# A nanobody against a helical face of a Fictibacillus protein

The surface covered by this nanobody was a largely helical patch on Group-specific protein from Fictibacillus, where exposed aromatic side chains lay among polar ones.

Target sequence: MKPSNIENYLDYLSSKGIRFEDGQVQFFLFGKHYCDASDVQVECAIEWMLKHQFGFDPSYFIELLKRLKEENAVSKKEAYHLFNRITSQSKKHA

Starting nanobody: QVQLVESGGGLVQAGGSLRLSCAASGSVSSSSIMGWYRQAPGKQRELVAAINSGGNAIYADSVKGRFTLSRDNAKNTVYLQMNSLKPEDTAVYYCNVYQRTQYWGQGTQVTVSS

All structures and binding outcomes were computed from modelled interfaces, not measured. Residues were numbered sequentially along each chain, without an antibody scheme. Each mutant was made from the best nanobody so far, called the parent sequence.

## CDR3 and the neighbouring CDR1 edge

Y98F removed the hydroxyl from the binder's Tyr98, which lay against target Leu29, Phe30 and His33. By the model's reckoning, the mutant was a stronger binder, and it became the parent sequence. Phe98 kept those contacts and added target Gln26, suggesting that a plain ring suited this mostly nonpolar site.

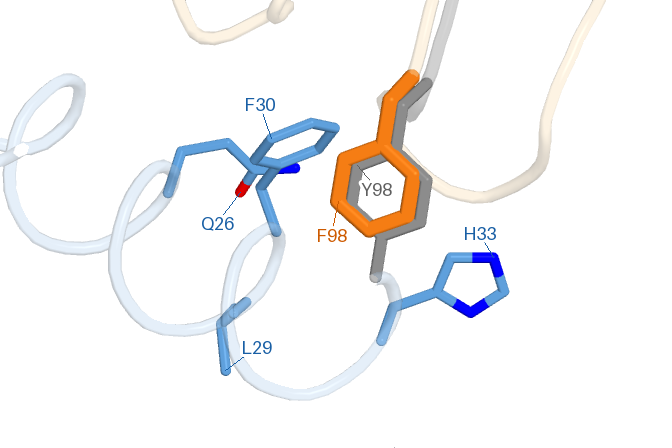
Y98F beside target Gln26, Leu29, Phe30 and His33, with the old side chain gray, the new one orange and target residues blue. Dashes in these pictures mark polar contacts in a single prediction; a bond that most other predictions lack is treated as absent in the text.

S31N+R100G changed CDR1's Ser31, which touched target Asp22, and CDR3's Arg100, which had no consistent partner. Predicted affinity was about the same, and the parent sequence stood. Asn31 still met Asp22, while Gly100 only grazed target Gln26.

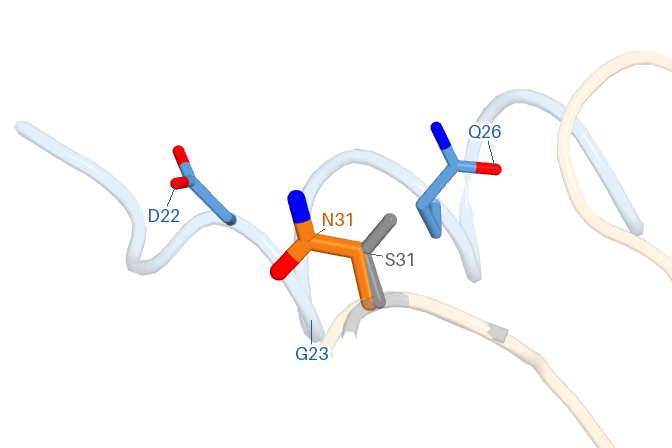
S31N near target Asp22, Gly23 and Gln26.

F98L replaced the ring resting on target Gln26, Leu29, Phe30 and His33. Predicted affinity fell sharply. The model could not place the mutant reliably, perhaps because leucine, although hydrophobic, lacked a flat aromatic face.

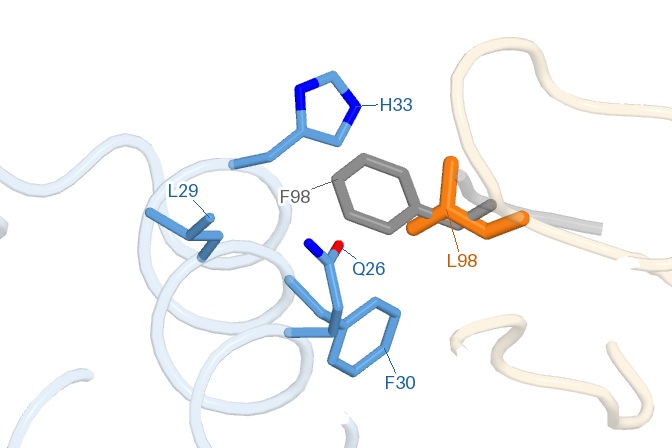
F98L with target Gln26, Leu29, Phe30 and His33.

## CDR2, CDR1 and the polar rim

I58M altered a CDR2 residue that touched target Phe27, Pro58, Ser59 and Ile62. The model judged this mutant a stronger binder, and it became the parent sequence. Met58 kept the same partners, but the binder's Ala50 now reached Phe27, and backbone hydrogen bonds joined its Leu47 to target Tyr34 and its Tyr59 to target Ser59. The flexible, unbranched methionine probably let the surrounding surface settle closer.

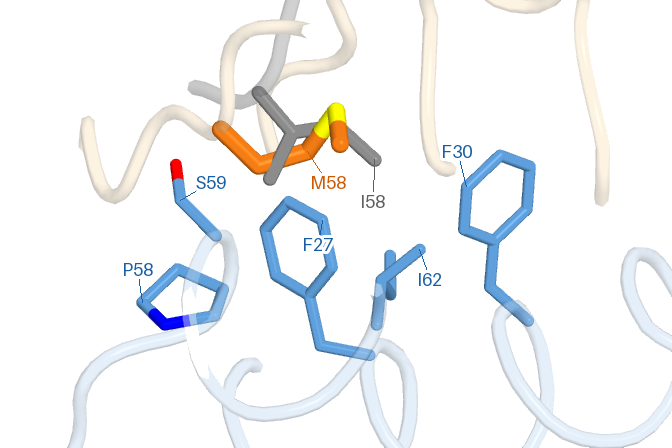
I58M among target Phe27, Pro58, Ser59 and Ile62.

I33V shortened CDR1's Ile33, which nestled against target Gln26, Phe27 and Phe30. Computed affinity was greatly reduced. No dependable binding arrangement emerged, suggesting that even one methyl group mattered beside the target's rings.

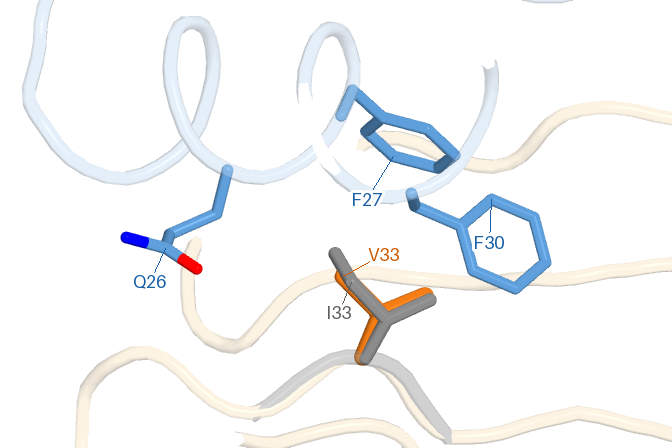
I33V laid onto the earlier design's pose, beside target Gln26, Phe27 and Phe30.

S31N+Q102E changed the binder's Ser31, by then touching target Gln26, and its Gln102, hydrogen-bonded to target His33. Predicted affinity rose, and both changes entered the parent sequence. Asn31 made a backbone hydrogen bond with Gln26, while Glu102 kept the bond to His33 and also pressed against it. A carboxylate may have suited histidine better than an amide did, but neither change was tested alone.

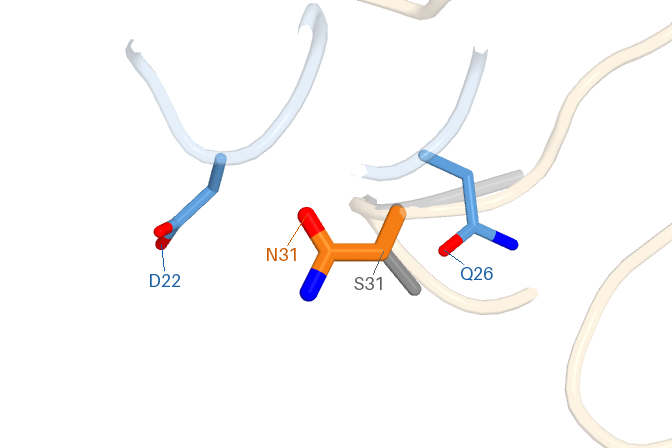
S31N beside target Asp22 and Gln26.

## Around the target's Phe27 and Phe30

I33V+M58I shortened the side chain on target Gln26, Phe27 and Phe30, and restored isoleucine against target Phe27, Pro58, Ser59 and Ile62. The model rated the mutant a weaker binder than the parent sequence. Both positions kept their partners, but the binder's Leu47 lost its hydrogen bond and its Ala50 left Phe27, consistent with undoing I58M. The contacts did not explain why valine cost less here than it had alone.

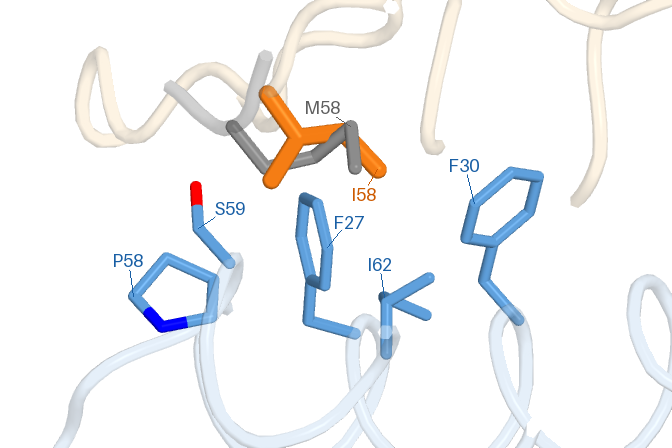
M58I among target Phe27, Pro58, Ser59 and Ile62.

F98Q put a polar amide in place of the ring on target Leu29, Phe30 and His33. Expected affinity was much lower. The nanobody adopted a different pose, with Gln98 hydrogen-bonded to the backbone of target Gly23 and touching target Phe56 and Pro58. The ring had probably helped anchor the original orientation.

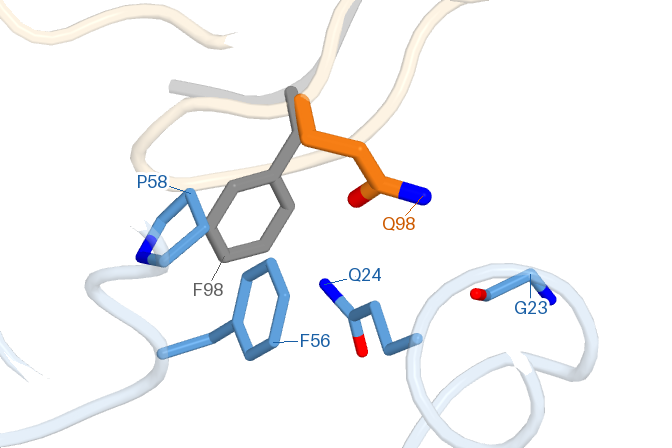
F98Q near target Gly23, Phe56 and Pro58, with the old binder laid onto the new pose.

I33V+F98L trimmed the binder's Ile33, on target Gln26, Phe27 and Phe30, and its Phe98, on target Leu29, Phe30 and His33. Predicted affinity dropped steeply. In a rearranged complex, Val33 met target Phe27 and Pro58, and Leu98 met target Phe27 and Phe56. The smaller pair apparently could not hold its place around Phe30.

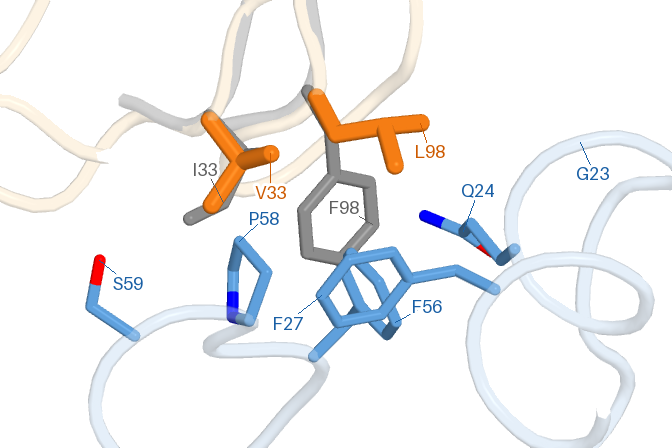
I33V+F98L near target Phe27, Phe56 and Pro58, with the old binder laid onto the new pose.

A50T enlarged CDR2's Ala50, which sat against target Phe27 and Phe30. In the model's estimate, this was a far weaker binder. It found no convincing placement, probably because there was little room for a branched, partly polar side chain.

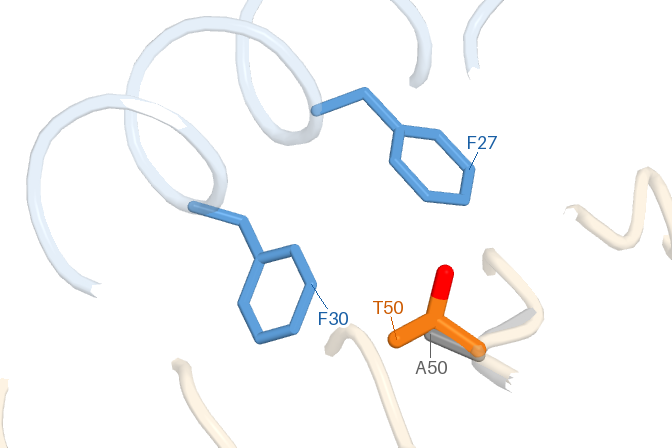
A50T laid onto the earlier design's pose, against target Phe27 and Phe30.

M58W introduced a bulky ring where methionine touched target Phe27, Pro58, Ser59 and Ile62. Modelled affinity was reduced. Trp58 lost touch with target Pro58, and the neighbouring contacts gained with I58M disappeared. Like isoleucine, tryptophan seemed less able to adapt to this surface.

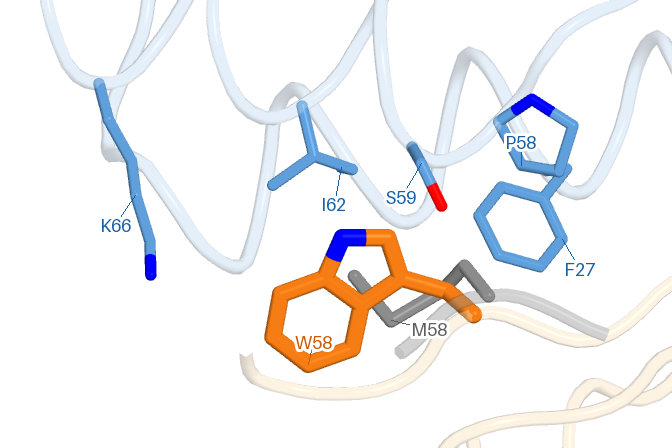
M58W with target Phe27, Pro58, Ser59, Ile62 and Lys66.

I33L+A50Y changed binder residues that both touched target Phe27 and Phe30, with Ile33 also reaching target Gln26. Predicted affinity went far down, and the model could not settle on a complex. Crowding by tyrosine was plausible, although this mutant could not separate the two effects.

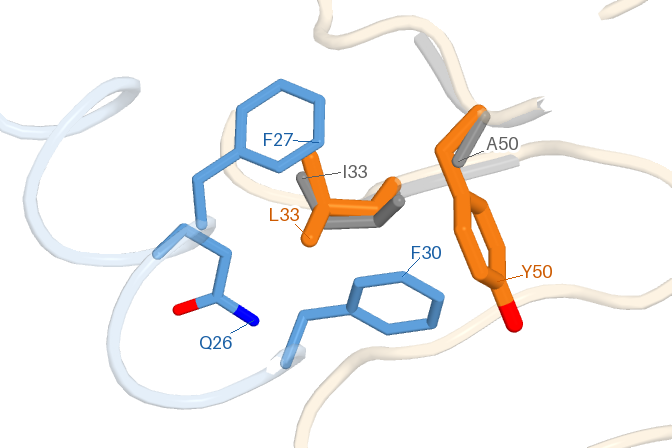
I33L+A50Y laid onto the earlier design's pose, beside target Gln26, Phe27 and Phe30.

F98L was tried on the current parent sequence, whose Phe98 contacted target Leu29, Phe30 and His33. The model again made it a much weaker binder. The nanobody sat differently, with Leu98 against target Phe27, Phe56 and Pro58, so the intervening gains apparently could not compensate for the ring.

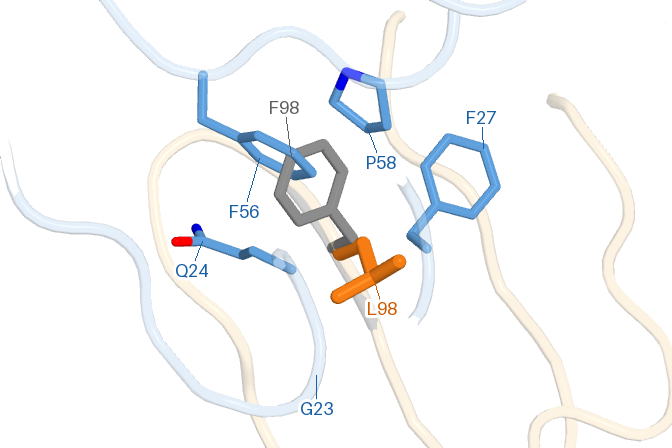
F98L near target Phe27, Phe56 and Pro58, with the old binder laid onto the new pose.

I33L alone moved the branch point of the side chain facing target Gln26, Phe27 and Phe30. Computed affinity was severely reduced, with no reliable placement. Since leucine and isoleucine are isomers, shape seemed to matter beyond size and hydrophobicity.

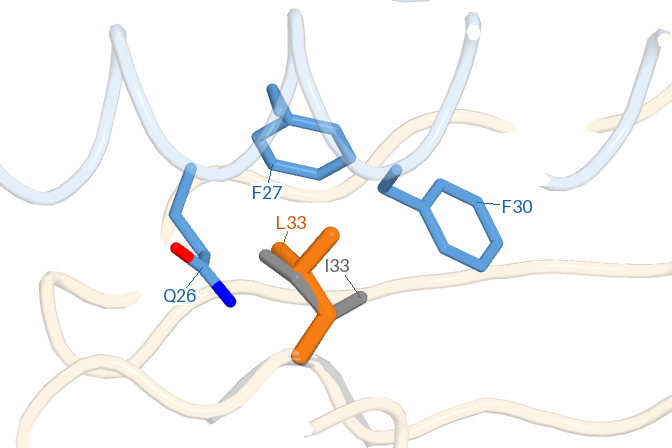
I33L laid onto the earlier design's pose, beside target Gln26, Phe27 and Phe30.

F98I exchanged the ring on target Leu29, Phe30 and His33 for a beta-branched side chain. Predicted affinity plunged. The binding orientation changed, taking Ile98 to target Phe27, Phe56 and Pro58, which again suggested that hydrophobicity could not replace an aromatic face.

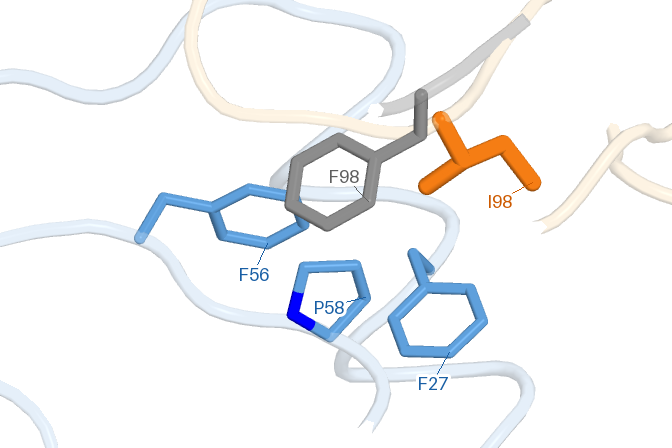
F98I near target Phe27, Phe56 and Pro58, with the old binder laid onto the new pose.

I33T placed a smaller, hydroxyl-bearing residue where isoleucine met target Gln26, Phe27 and Phe30. By the model's reckoning, it bound far more weakly. The nanobody shifted, leaving Thr33 just brushing target Pro58 and Ser59, while the binder's Ala50 and Asn52 lost Phe27. Beta branching was apparently insufficient without isoleucine's nonpolar bulk.

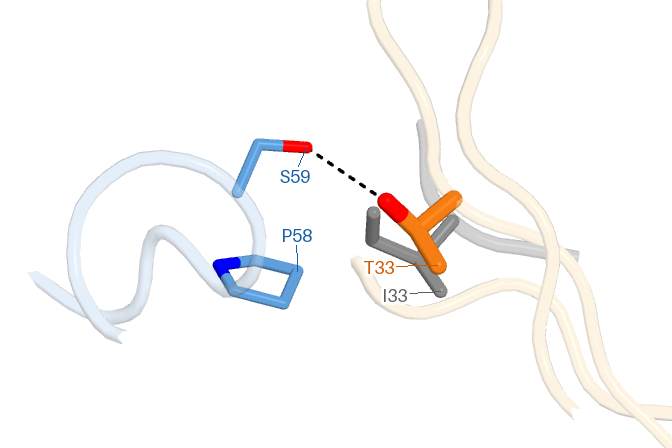
I33T near target Pro58 and Ser59, with the old binder laid onto the new pose.

## The CDR2 edge near the target's Gly23

N52H replaced the binder's Asn52, which touched target Gly23 and Phe27 and hydrogen-bonded to the Gly23 backbone. Predicted affinity was essentially unchanged, and the parent sequence was kept. His52 gave up that bond and lay against target Gly23, Gln24 and Phe56. Elsewhere, the binder's Gln99 gained a backbone hydrogen bond to target Gln26 and its Ala50 lost Phe27, so gains and losses may have cancelled.

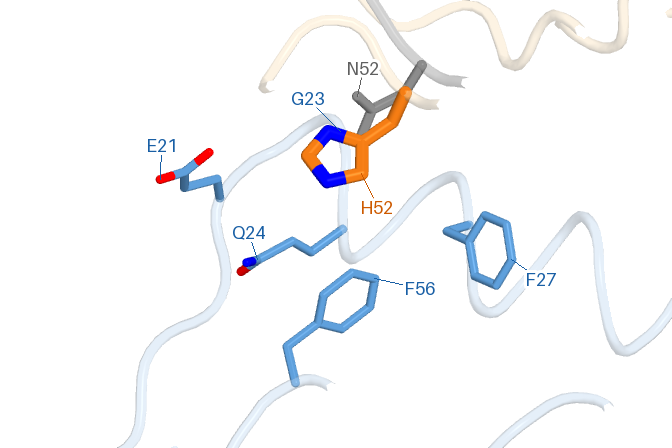
N52H among target Gly23, Gln24, Phe27 and Phe56.

## The interface as a whole

The best design carried S31N+I58M+Y98F+Q102E and was predicted to bind far more strongly than the starting nanobody, with a confidently modelled interface.

Final nanobody: QVQLVESGGGLVQAGGSLRLSCAASGSVSSNSIMGWYRQAPGKQRELVAAINSGGNAMYADSVKGRFTLSRDNAKNTVYLQMNSLKPEDTAVYYCNVFQRTEYWGQGTQVTVSS

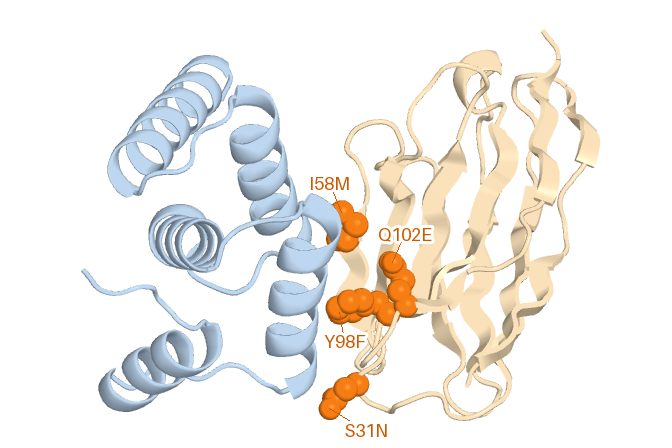
The final complex, with the target pale blue, the binder pale orange and side chains that differ from the start as orange spheres.

The predictions favored a closely fitted nonpolar core around target Phe27 and Phe30. On the binder, that meant an aromatic ring at 98, preferably phenylalanine, together with isoleucine at 33, a small alanine at 50 and a flexible methionine at 58. Binder residues Tyr37, Leu47, Asn56 and Tyr59 extended the interface but were never varied, nor was Asp61, which remained near the like charge of target Glu63.

At the rim, the predictions favored the binder's polar Asn31 and Glu102 as a pair, facing target Gln26 and His33, and tolerated either asparagine or histidine at 52. They argued against removing the ring at 98, reshaping Ile33 even conservatively, enlarging Ala50, or putting a beta-branched or bulky residue at 58.